User: The target is the bacterial addiction module toxin RelE.

Target sequence: MRIISKKILRDFWGLHSGCEQALKSWYLETSQANWKNFNELKIEYPNASILKDNRVVFNIKGNSYRLIVKINFDFQMVWVRFIGTHSEYDKIDATKI

Starting minibinder: MSPEQRRRRAENARRGRSLARRLRARGMPEMAAALGEFVTMSIAIDDDEGVEEAFEWARELLQ

Computed backbone of the complex, before any changes:
């Protein structure tokens, strides 16, 4: 799938080096994935949370970090909306960012 | 927000609308709507790479 954009992830792991390998692994796996729906995504990421408006919350490096994306399966595109610590995630509305 | 950042956001919004009009003129209204969403979301989080990737996707469709 096309991921828009790697820059947000690079900027974050530059500040939070502890998640770099986990984010790079997620990026590689997702870039090579061809998920047709949320069921196929959940096979690879069973702990991912599916939200309204095609949003997904991934747990990165256990529960330390949260990654929020919006997915368009028809266009095979993934849009990075948020990456942060779990405490930063608790301060935002994942359905509105 | 700096005056330069405000100008950049406005420029990116205009470029997005121009590409969306071209997609609609080519009979691709769903792709034009998707482009508008991608550009709007990328501008909202100051993701300049995301804006350029959305534009590249639209240009590929218009070729």
């Amino acid at each position: 799938m096309r991921i828009i954009s790697k820059k947000i992830l690079r900027d974050f792991w530059g500040l939070h080096s502890g998640c770099e390998q986990a984010l790079k692994s997620w990026y590689l796996e997702t870039s090579q994935a061809n998920w047709k729906n949320f069921n196929e995504l959940k096979i690879e990421y069973p702990n991912a949370s599916i939200l309204k408006d095609n949003r997904v919350v991934f747990n990165i490096k256990g529960n330390s970090y949260r990654l929020i994306v919006k997915i368009n399966f028809d266009f095979q595109m993934v849009w990075v909306r948020f990456i942060g610590t779990h405490s930063e995630y608790d301060k935002i509305d994942a359905t509105k960012i | 927000m700096s005056p330069e950042q405000r100008r950049r956001r406005a420029e990116n919004a205009r470029r997005g609308r121009s590409l969306a009009r071209r997609l609609r003129a080519r009979g691709m209204p769903e792709m034009a709507a998707a482009l508008g969403e991608f550009v709007t979301m990328s501008i909202a989080i100051d993701d300049d790479e995301g804006v350029e990737e959305a534009f590249e996707w639209a240009r590929e469709l218009l070729q």

Advisor: All structures and binding outcomes here are computed predictions, not measurements.

User: Does M41V with D47T in the binder make the association less stable?

Advisor: Yes, it is predicted to be less stable. M41 lies against target K70, W79 and R81, while D47 hydrogen-bonds to target S5 and touches I8. The two branched replacements leave no reliable pose, and their effects can't be separated. The start remains the running best.

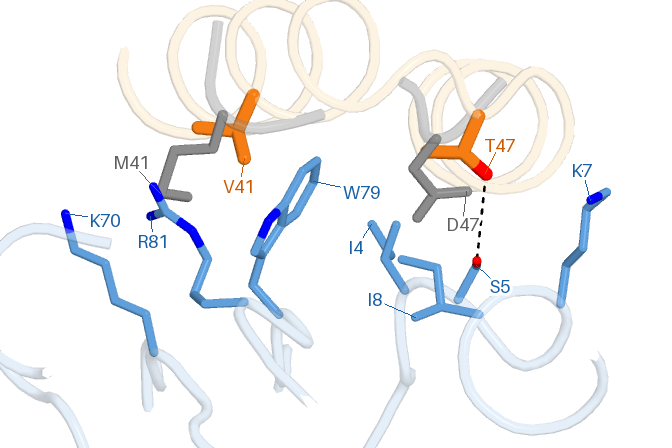
M41V and D47T near target S5, I8, K70, W79 and R81, with old side chains gray, new ones orange and target residues blue. Each close-up shows one of several predicted models, with close polar atoms joined by dashes; the description keeps to bonds found in a majority of the models.

User: Does the D47Y design bind more tightly than the running best?

Advisor: No, less tightly in the prediction. Its placement is uncertain, but a bulky ring probably can't reproduce the short aspartate's hydrogen bond from the binder's loop to target S5.

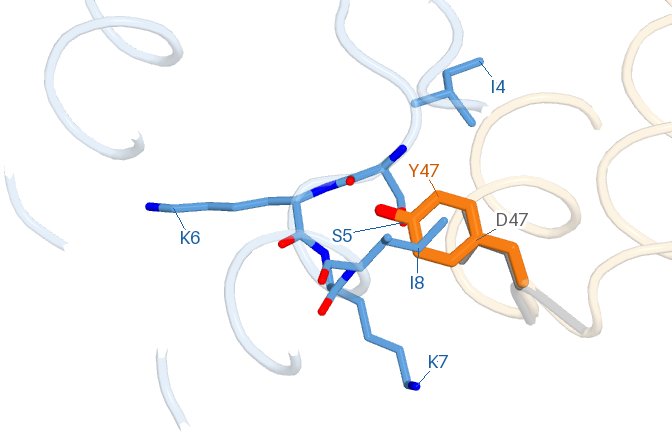
D47Y laid onto the earlier pose, near target S5, K7 and I8.

User: Can you tell me whether E30F with E37D improves or worsens binding?

Advisor: It worsens predicted binding. On helix 2, E30 grazes target F75 and E37 forms a salt bridge with target K70. No dependable pose emerges afterward. Aspartate may be too short for that bridge, though E30F could also contribute.

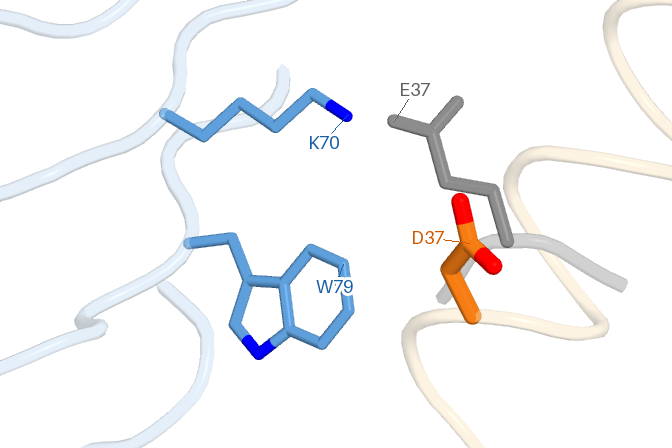
E37D near target K70 and W79.

User: Tell me whether M31A affects binding.

Advisor: It seems to: predicted binding improves, making this the running best. Methionine and alanine both rest against target F75 from helix 2, so the contacts don't explain the gain. Alanine may favor the helix while keeping the contact with less bulk.

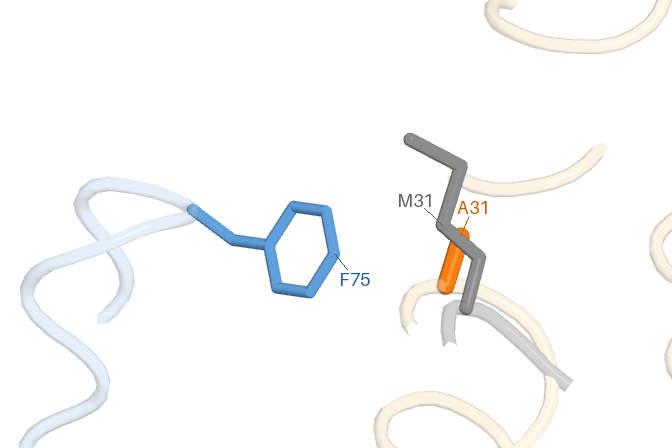
M31A beside target F75.

User: Does E37Q with G50Y make the association less stable?

Advisor: Yes, far less stable in the model, with no trustworthy pose. Glutamine lacks the charge that pairs E37 with target K70. G50, on helix 3, sits just against target I4 and S5, where tyrosine may not fit. Either substitution could be responsible.

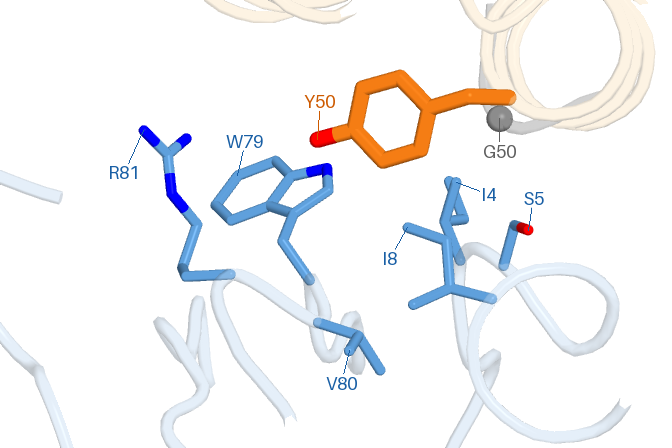
G50Y near target I4, S5, I8 and W79.

User: Does the E49F design bind more tightly than the running best?

Advisor: No, it is expected to bind about as tightly, and isn't kept. E49, on helix 3, contacts target S5 and K7 and pairs with R10. Phenylalanine retains only K7, where packing along the lysine's hydrocarbon stem may offset the lost salt bridge.

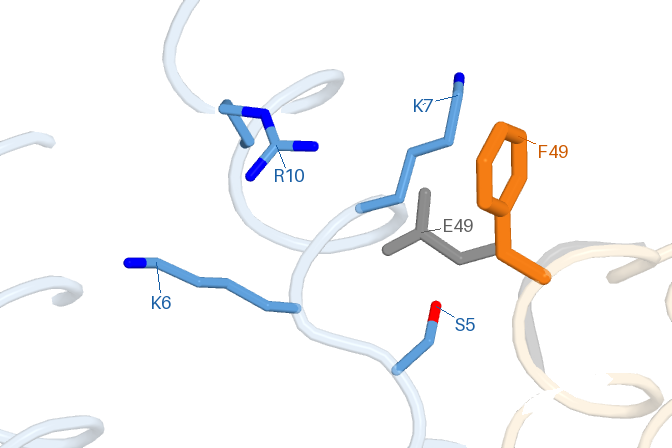
E49F near target S5, K7 and R10.

User: Does S42F improve or worsen binding?

Advisor: It greatly worsens predicted binding. S42, on helix 2, nestles against target W79 and hydrogen-bonds to it. The phenylalanine design can't be placed reliably, perhaps because the rigid ring is too large for this space.

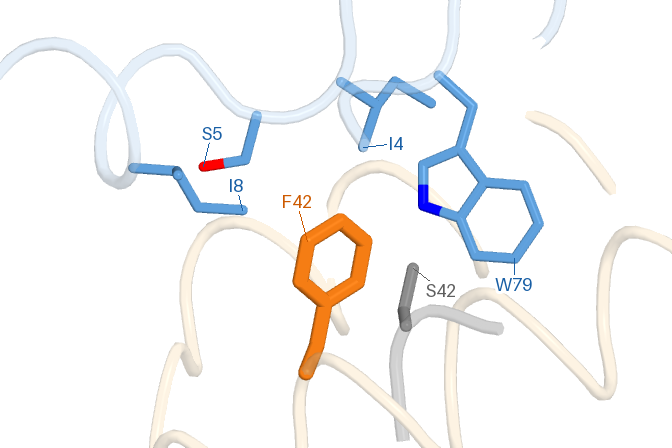
S42F near target I4, S5, I8 and W79.

User: Tell me whether G50S affects binding.

Advisor: It seems to: modelled binding weakens. Serine brushes target I4 and S5 as glycine does, but binder M41 loses its backbone hydrogen bond to target R81, and D47 leaves target I8. Even a small side chain here may nudge the binder out of position.

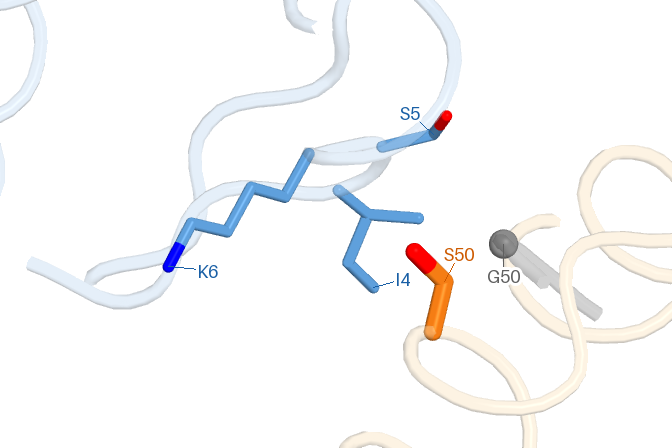
G50S near target I4, S5 and K6.

User: Does E49N with W57L make the association less stable?

Advisor: Yes, predicted stability falls sharply, and the pose is unresolved. Asparagine can't form E49's salt bridge with target R10, and leucine offers less surface than W57, which covers target F75 and M77 from helix 3. Since E49F gives up that bridge harmlessly, W57L is the likelier cause, though it isn't isolated.

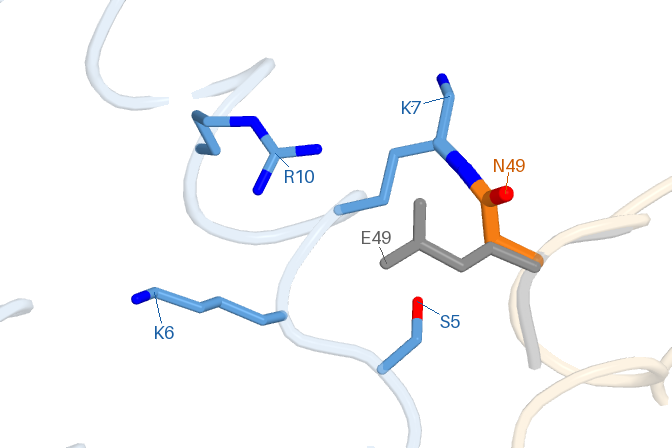
E49N near target S5, K7 and R10.

User: Does the design with I45F and E56W bind more tightly than the running best?

Advisor: No, less tightly by prediction. I45, on helix 2, fits against target I8 and R81, whereas phenylalanine only skims W79, V80 and R81. E56 has no lasting contact, while W56 reaches target R2, as does binder E53. Meanwhile M41 loses target K70 and its hydrogen bond to R81. The losses along helix 2 seem to outweigh the gains.

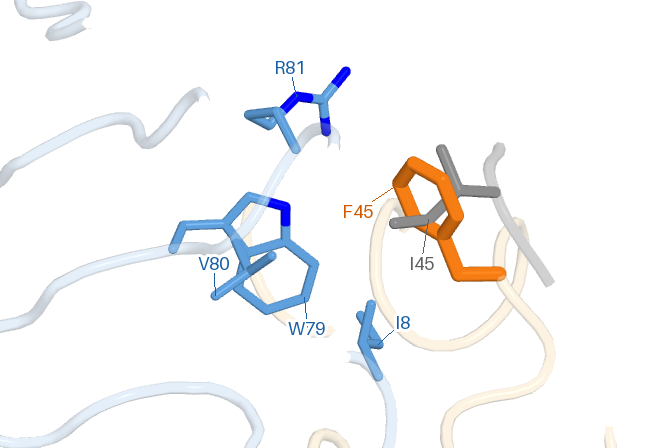
I45F near target I8, W79, V80 and R81.

User: Can you tell me whether F38L with M41G improves or worsens binding?

Advisor: It improves computed binding, and both carry forward. On helix 2, L38 keeps phenylalanine's contacts with target M77 and W79 and adds I4. G41 gives up methionine's packing but retains the backbone hydrogen bond to target R81, and binder E37 now meets W79. Smaller side chains may let the helix settle against the target's strands, though neither substitution can be credited alone.

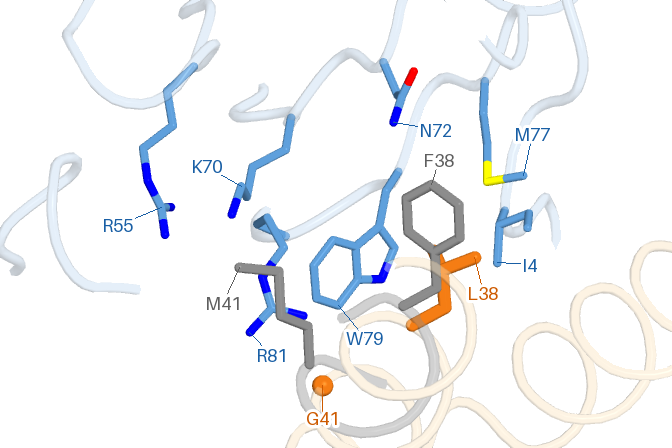
F38L and M41G near target I4, K70, M77, W79 and R81.

User: Tell me whether D48Y with W57I affects binding.

Advisor: It seems to: predicted binding weakens greatly. On helix 3, D48 forms a salt bridge with target K7, while tyrosine finds no steady partner. W57 spans target R2, F75 and M77, but isoleucine reaches only R2. Both the lost charge pair and the lost hydrophobic cover plausibly matter.

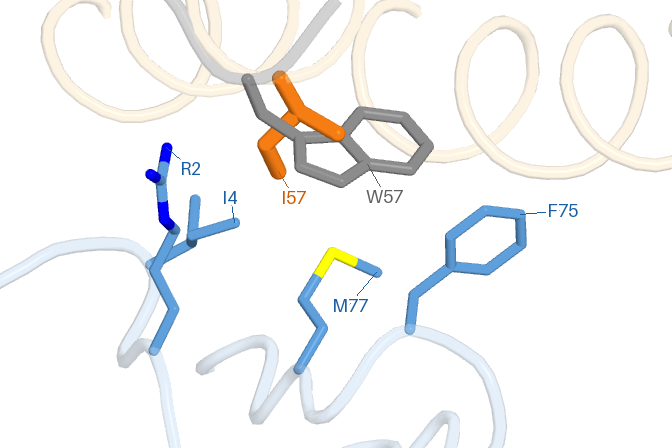
W57I near target R2, I4, F75 and M77.

User: Does A33R make the association less stable?

Advisor: No, modelled stability is about the same, so the running best stands. Neither alanine nor arginine engages the target consistently from this helix 2 position.

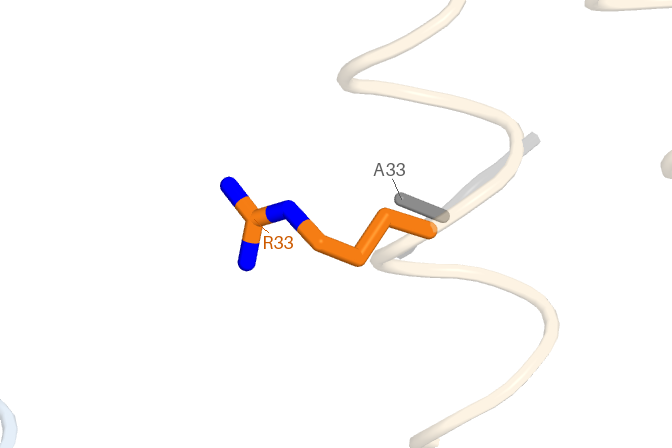
A33R, with no target residue close enough to draw.

User: Does the design with E30D and E37W bind more tightly than the running best?

Advisor: No, it is predicted to bind less tightly. Position 30 still only grazes target F75. W37 keeps the contact with target W79 but forfeits the salt bridge to K70, which is the likelier cost.

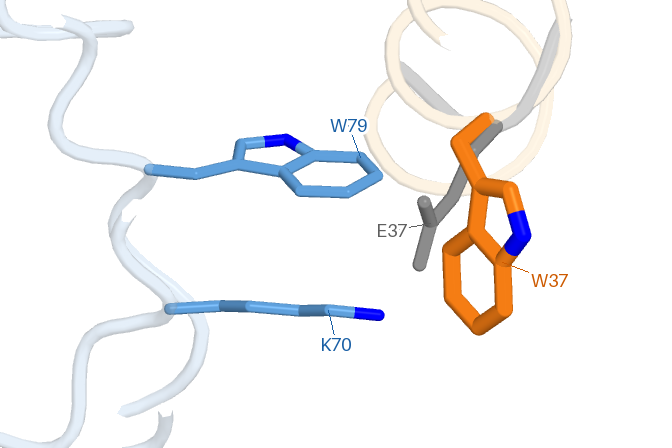
E37W near target K70 and W79.

User: Does E30K with S42L improve or worsen binding?

Advisor: It improves predicted binding, and both join the running best. K30, like glutamate, hardly reaches target F75. S42 only brushes target I4, W79 and R81 in this background, whereas leucine sits firmly on I4. Binder D47 gains target K7, although it and I45 lose I8, and G41 loses its bond to R81. Leucine's hydrophobic fit may explain the gain, but the charge reversal could contribute.

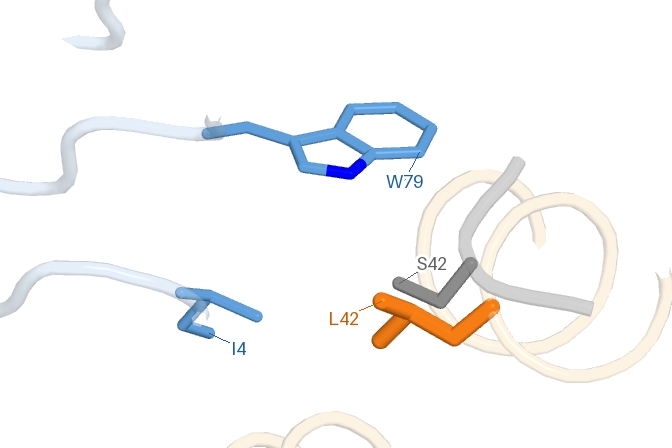
S42L near target I4 and W79.

User: Tell me whether A34Y affects binding.

Advisor: It seems to: computed binding improves, giving a new running best. From helix 2, alanine touches only target F75, while tyrosine extends across N72, F75 and M77. That broader cover apparently outweighs binder L38 losing target I4 and M77.

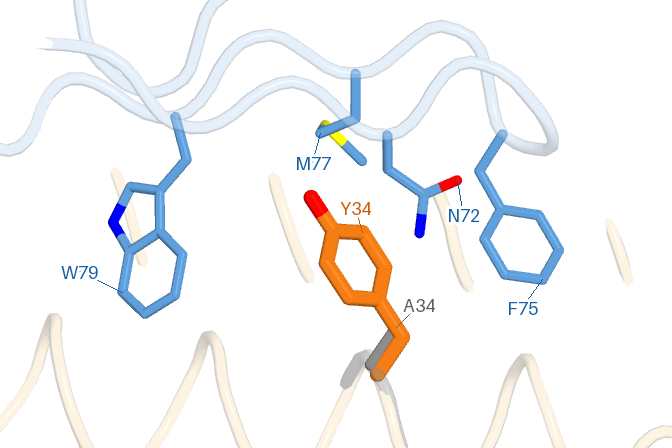
A34Y near target N72, F75, M77 and W79.

User: Does L38Y make the association less stable?

Advisor: No, predicted stability is about the same, and leucine stays. L38 contacts only target W79, and tyrosine adds I4 and M77, but binder Y34 loses target N72 and M77. The two rings may compete for the same surface.

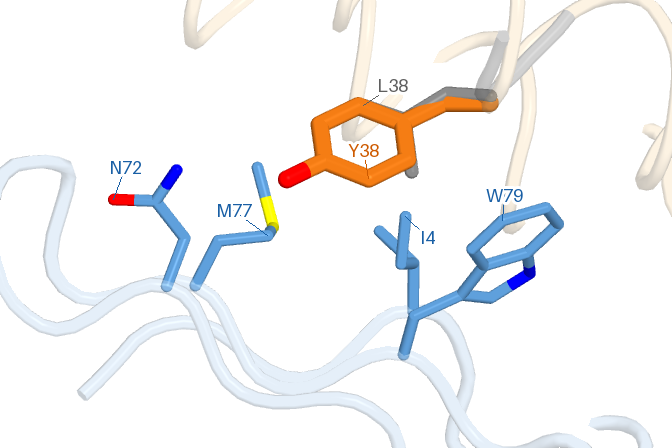
L38Y near target I4, N72, M77 and W79.

User: Which design is best overall?

Advisor: The one carrying E30K, M31A, A34Y, F38L, M41G and S42L. It is predicted to bind far better than the start, with a confidently modelled interface.

Final sequence: MSPEQRRRRAENARRGRSLARRLRARGMPKAAAYLGELVTGLIAIDDDEGVEEAFEWARELLQ

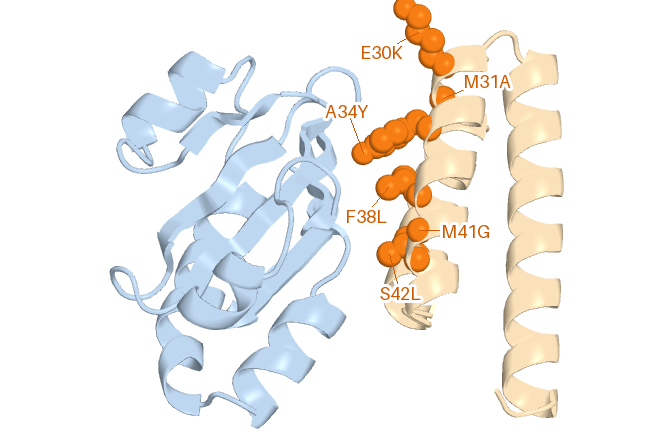
The final complex, with the target pale blue, the binder pale orange and side chains that differ from the start as orange spheres.

User: What does this target want from a binder?

Advisor: The predictions favor well-fitted hydrophobic cover over target I4, F75, M77 and W79. On the binder, that means aromatics at 34 and 57, alanine at 31, and leucines at 38 and 42, alongside glycine at 41. Binder I45 and E53 add packing on target I8 and I4.

Around that patch, they favor acidic side chains: binder E37 for target K70 and D47 for target S5. Binder E49 pairs with target R10 but appears replaceable, and E60 pairs with target R2 but is never varied.

They disfavor phenylalanine at 42, tyrosine at 47 and even serine in place of G50. Designs replacing E37, I45 or W57 also fare worse, although each carries a second substitution that may share the blame.